# Fitting a helical minibinder to a glutaredoxin domain

A surface that mixes exposed rings with charges of both signs poses a chemical problem: a binder must cover the nonpolar patches without stranding the polar groups beside them. The target here, a glutaredoxin domain-containing protein from Percomorphaceae, presents such a surface to an 87-residue minibinder.

Target sequence: MPPIENDSGKTALKSRIQGLIDSNKVLVFSKSYCPFCIQVKDLFKELQVDCNVVELDLIEDGTNYQEMLLEMTGQRTVPNVFINKTHLGGCDKTMKAGNTIFTFQNG

Starting binder: DGMSRRERRRELRRIKREMRRLLRKLKRAFQNADDNHEEGEEQFQRAEDRLMRVIKRMLRRIERRTGRKVISPSTMMPAYMSVMLNQ

However plausible they seem, all structures and binding effects below are computed, not measured. Each candidate makes its swaps in the running best, initially the starting binder.

## 1. Position 30

The first candidate swaps F to W at position 30, where the binder's first helix rests on the target's P35, F36 and Q39. The variant should bind about as well as the running best, which stays unchanged. The larger ring touches only P35, so its bulk apparently buys nothing here.

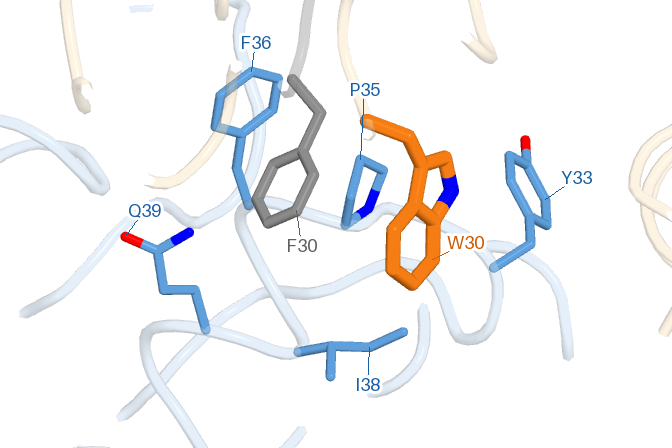
F to W at position 30 near target P35, F36 and Q39, with the old side chain gray, the new one orange and the target blue. These views use one predicted model apiece and draw its polar contacts as dashes; the text counts only contacts that most of the models share.

## 2. Position 41

In the second helix, E41 lies against the target's F36, G90 and C91 and hydrogen-bonds to the backbone of C91 and D92. Applied to the running best, E to A at position 41 is predicted to be roughly binding-neutral, and is not kept. Alanine touches target F36 and T77, while the backbone at binder positions 37 and 38 gains hydrogen bonds to D92, perhaps compensating for those lost.

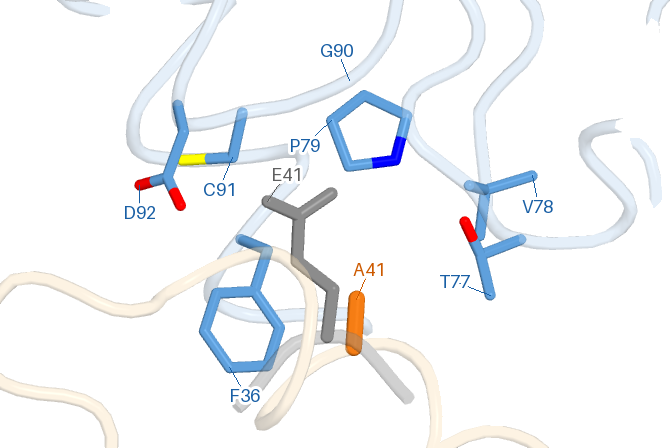
E to A at position 41, with target F36, T77, C91 and D92.

## 3. Position 41

Swapping E to D at position 41 shortens the acid that reaches the target's C91 and D92 backbone. The predicted verdict is an impaired binder, and E41 stays. No reliable pose emerges. Since alanine is tolerated, the trouble may be a carboxylate held too short to find partners.

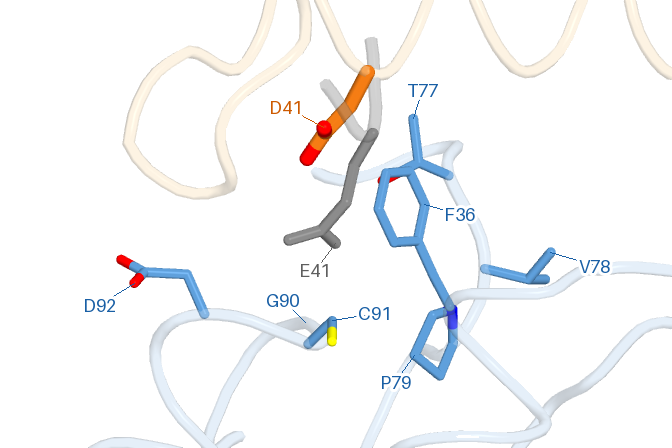
E to D at position 41, with target G90, C91 and D92.

## 4. Position 48

Binder E48 packs against the target's K31 and Y33, forming a salt bridge with the first and a hydrogen bond with the second. Compared with the running best, E to N at position 48 is predicted to reduce affinity, and is dropped. Its placement is uncertain, but a neutral amide cannot supply the countercharge to K31.

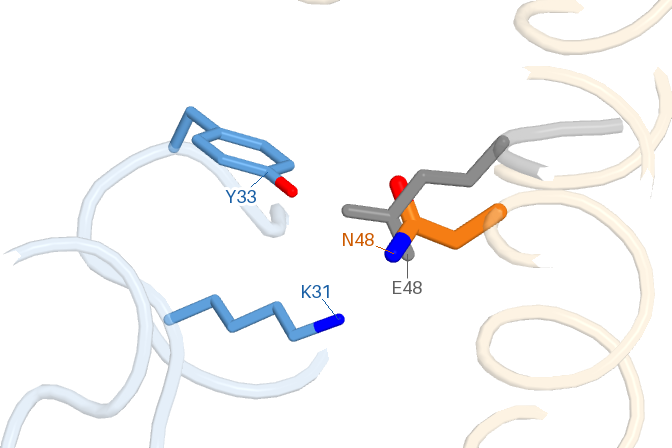
E to N at position 48, overlaid on the earlier pose beside target K31 and Y33.

## 5. Position 44

This candidate swaps F to A at position 44, removing a ring that covers the target's C34, P35 and F36. It should bind less avidly than the running best and is set aside. The complex cannot be modelled reliably, plausibly because a methyl group leaves this nonpolar patch uncovered.

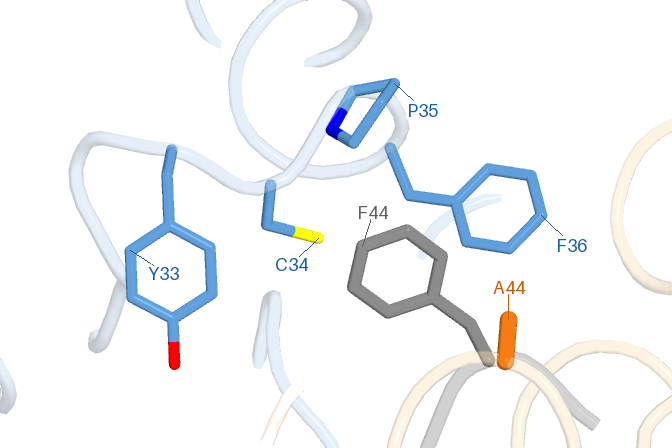
F to A at position 44, with target C34, P35 and F36.

## 6. Position 44

Swapping F to V at position 44 offers the same three target residues a branched aliphatic group. Relative to the running best, this makes the predicted interaction weaker, so F44 remains. Again no dependable pose results, suggesting that hydrophobicity without the ring's reach is insufficient.

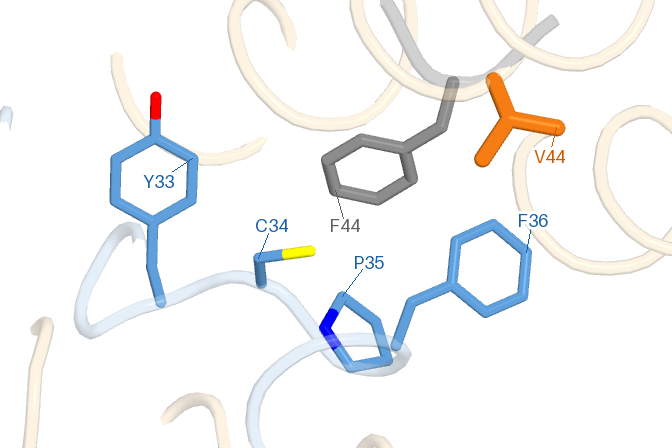
F to V at position 44, with target C34, P35 and F36.

## 7. Positions 41 and 48

E to Q at position 41 accompanies E to A at position 48, neutralizing the acids that meet the target's C91–D92 backbone and its K31 and Y33. The variant should bind less tightly than the running best and is discarded. It has no trustworthy pose. Losing the charge at 48 could suffice, though the swaps cannot be separated.

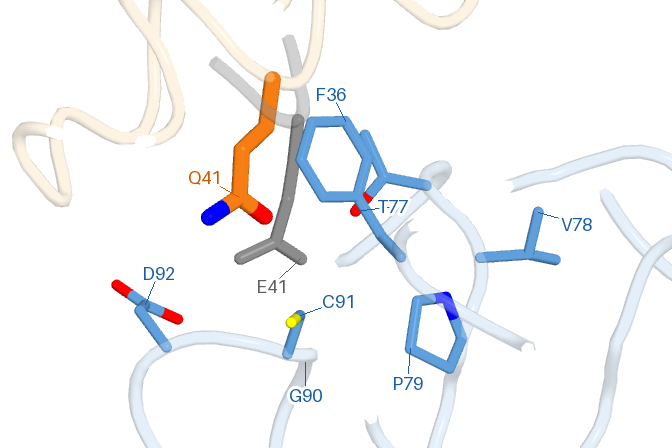
E to Q at position 41, with target G90, C91 and D92.

## 8. Positions 48 and 49

E to I at position 48 and D to L at position 49 replace the acids paired with the target's K31 and R76, respectively. Applied to the running best, they are predicted to disfavor binding, and neither is kept. The binding mode is unresolved; hydrocarbon side chains presumably leave both target cations without partners.

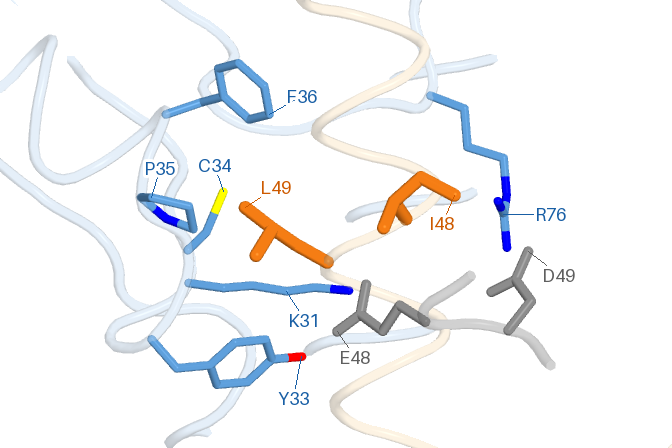
E to I at position 48 and D to L at position 49, overlaid on the earlier pose near target K31, Y33 and R76.

## 9. Position 78

In the third helix, P78 touches the target's D57. For P to K at position 78, the predicted verdict is a greatly improved binder, which becomes the running best.

K78 lies against target S32 and Y33, and the pose shifts. Binder Q45 trades its contacts with Q66 and R76 for a hydrogen bond to the V78 backbone, D49 gains a salt bridge to K31, and M52 meets Y33, although F44 leaves C34. The benefit may come from this reseating more than from lysine's own contacts.

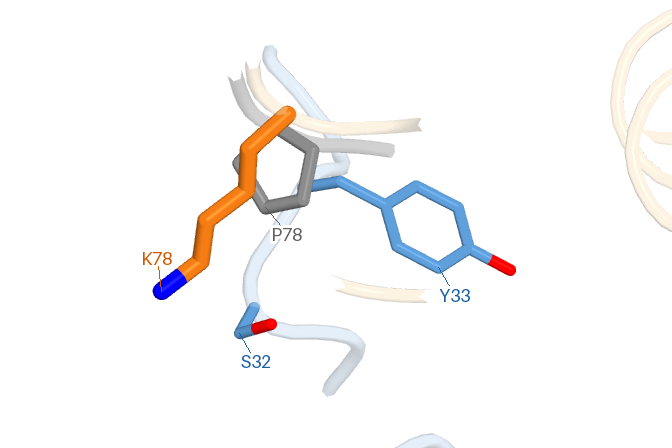
P to K at position 78, with the old binder overlaid on the new pose beside target S32 and Y33.

## 10. Positions 45 and 48

Q to N at position 45 and E to D at position 48 shorten two side chains. Q45 currently touches the target's T77 and bonds to its V78 backbone, while E48 only packs against Y33. Compared with the running best, the pair is predicted to enhance affinity, and both are carried forward.

N45 preserves its predecessor's contacts, and D48 restores the K31 salt bridge and Y33 hydrogen bond. The shorter acid may suit the shifted pose, although neither swap is tested alone. Elsewhere, binder H37 gains packing on F36 and C91, while polar links to target D57, D92 and K93 are lost.

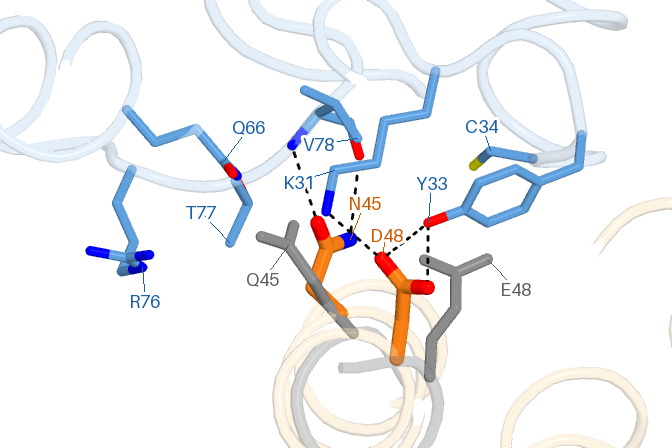
Q to N at position 45 and E to D at position 48, with target K31, Y33, T77 and V78.

## 11. Positions 30 and 52

F to M at position 30 replaces a ring on the target's P35 and F36, while M to P at position 52 changes a contact with its Y33. This binder should bind far less avidly than the running best and is dropped. No credible pose is found. Proline may disrupt the second helix, though the lost ring could also matter.

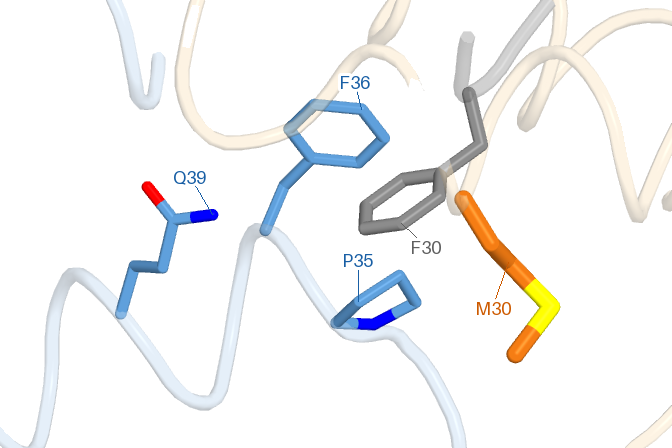
F to M at position 30, with target P35, F36 and Q39.

## 12. Positions 41 and 42

E to L at position 41 alters the residue touching target F36 and bonding to the C91–D92 backbone; E to K at position 42 reverses a charge that only grazes T77. Relative to the running best, they make the predicted interaction much weaker, and both are discarded. L41 retains only F36, and K42 finds no stable partner. Leucine may block backbone groups that it cannot hydrogen-bond, but the charge reversal could contribute.

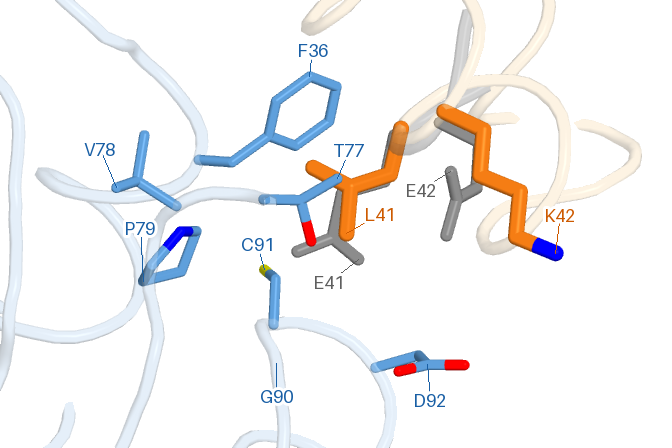
E to L at position 41 and E to K at position 42, with target F36, T77, C91 and D92.

## 13. Positions 30 and 37

F to W at position 30, over the target's P35 and F36, now accompanies H to E at position 37, which touches its F36, C91 and D92. The variant should bind more tightly than the running best, and replaces it.

W30 adds target Q39, and binder E41 regains G90. E37 sits against the like-charged D92, which hardly explains a gain. Tryptophan's broader coverage might, but that swap alone made little difference in the starting binder.

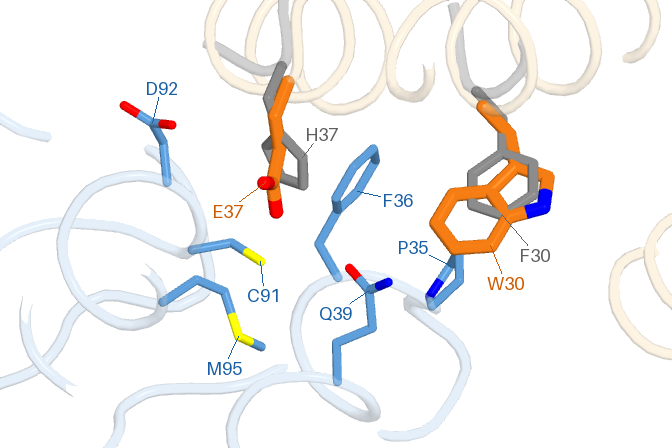
H to E at position 37 and F to W at position 30, with target P35, F36, Q39 and D92.

## 14. Positions 37 and 77

E to Y at position 37 removes the acid beside the target's D92, and M to Y at position 77 changes a contact with its Y33. Applied to the running best, they are predicted to disfavor binding strongly, and are not kept.

Y37 covers target F36, C91, D92 and M95, while Y77 stays on Y33. Binder K78 gains L58, but D49 loses K31, M52 loses Y33, and S74 loses its hydrogen bond to D57. The added bulk may displace these neighbors.

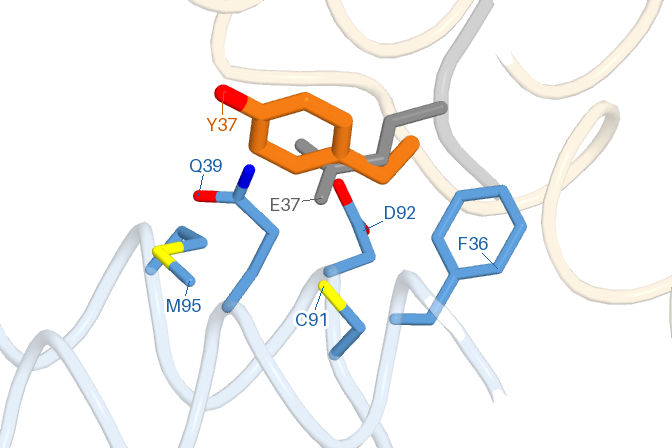
E to Y at position 37, with target F36, C91, D92 and M95.

## 15. Positions 37 and 52

E to K at position 37 reverses the charge beside target D92, while M to V at position 52 shrinks a side chain resting on Y33. The predicted verdict is an improved binder, the new running best.

K37 hydrogen-bonds to the target's Q39 and lies along C91, D92 and M95. V52 only brushes Y33, and binder K78 loses a hydrogen bond to S32. Relief of repulsion at 37 is a plausible, though unisolated, cause.

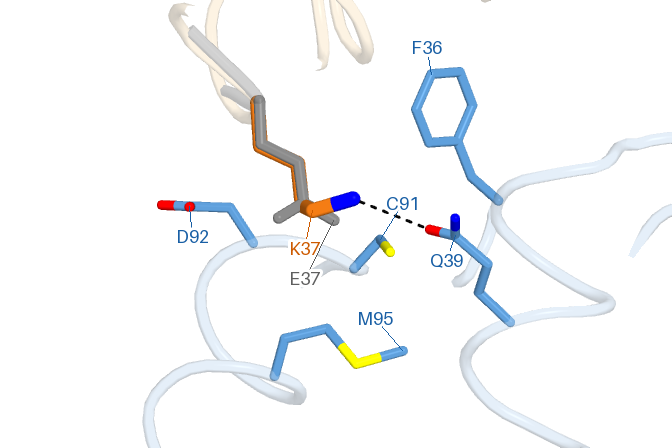
E to K at position 37, with target Q39, C91, D92 and M95.

## 16. Positions 37 and 77

K to R at position 37 changes the cation touching target Q39, C91, D92 and M95; M to F at position 77 again alters the Y33 contact. Compared with the running best, they are predicted to reduce affinity sharply, and are dropped.

R37 forms a salt bridge with D92, but F77 leaves Y33 for target L58. Despite some new contacts, binder W30 loses F36, and the D49–K31 and S74–D57 links break again. That recurrence points toward the ring at 77, without proving it responsible.

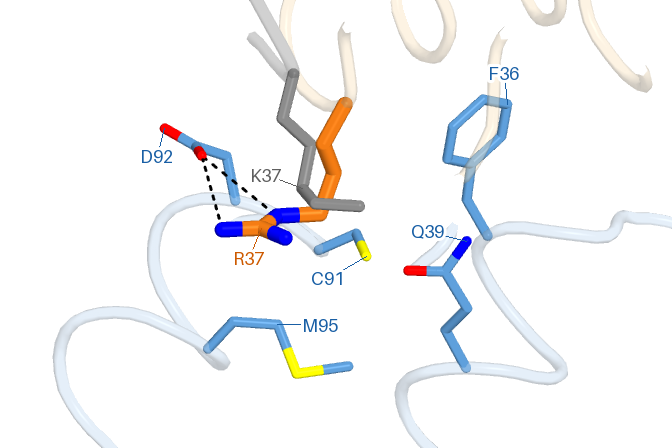
K to R at position 37, with target F36, C91, D92 and M95.

## 17. Positions 37 and 78

K to F at position 37 replaces the hydrogen-bond donor to target Q39, and K to L at position 78 replaces a lysine now only skimming S32, Y33, D57 and L58. This binder should bind less avidly than the running best and is set aside.

F37 covers target F36, C91, D92 and M95 and bonds to D92 through its backbone, L78 rests on Y33, and binder M81 gains P35. This packing may not repay losing the Q39 bond and two cations near target acids.

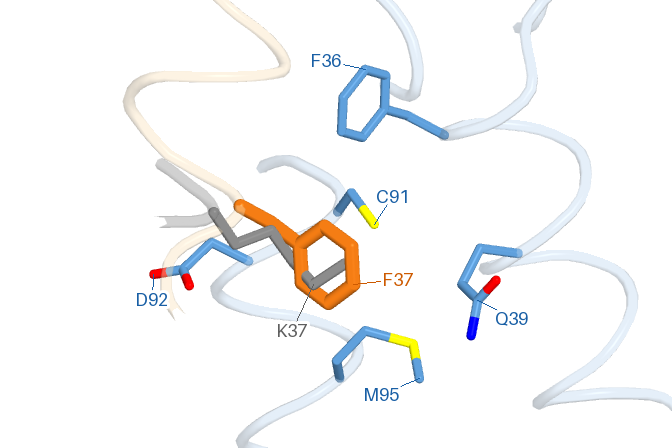
K to F at position 37, with target F36, Q39, D92 and M95.

## What the predictions favor

Candidate 15 is the best overall, with a confidently modelled interface and far stronger predicted binding than the start. It carries W30, K37, N45, D48, V52 and K78.

Final binder: DGMSRRERRRELRRIKREMRRLLRKLKRAWQNADDNKEEGEEQFNRADDRLVRVIKRMLRRIERRTGRKVISPSTMMKAYMSVMLNQ

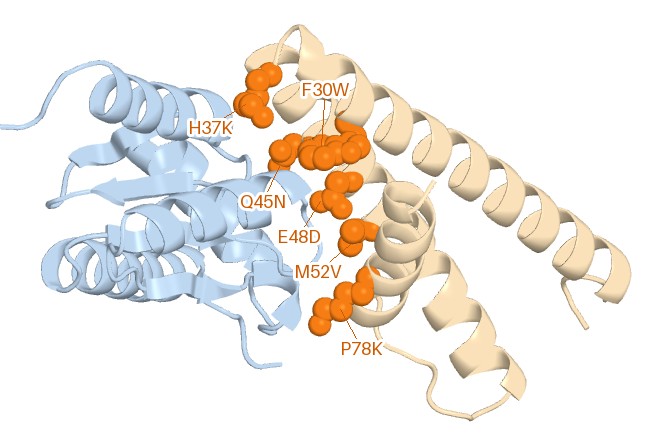
The final complex, with the target pale blue, the binder pale orange and the changed side chains as orange spheres.

The predictions favor aromatic cover for the target's P35 and F36, from binder F44 and a ring at 30. They favor acids at 48 and 49 facing target K31 and R76, with N45 and E41 bonding to exposed target backbone, although alanine is tolerated at 41. Lysine suits position 37, between target Q39 and D92, and replacing proline with lysine at 78 gives the largest predicted gain from a single swap.

They disfavor small side chains at 44, neutral ones at 48 and aspartate at 41. On the less certain evidence of paired swaps, designs should also avoid leucine at 41, proline at 52 and aromatic replacements for M77, whose flexible chain rests on the target's Y33.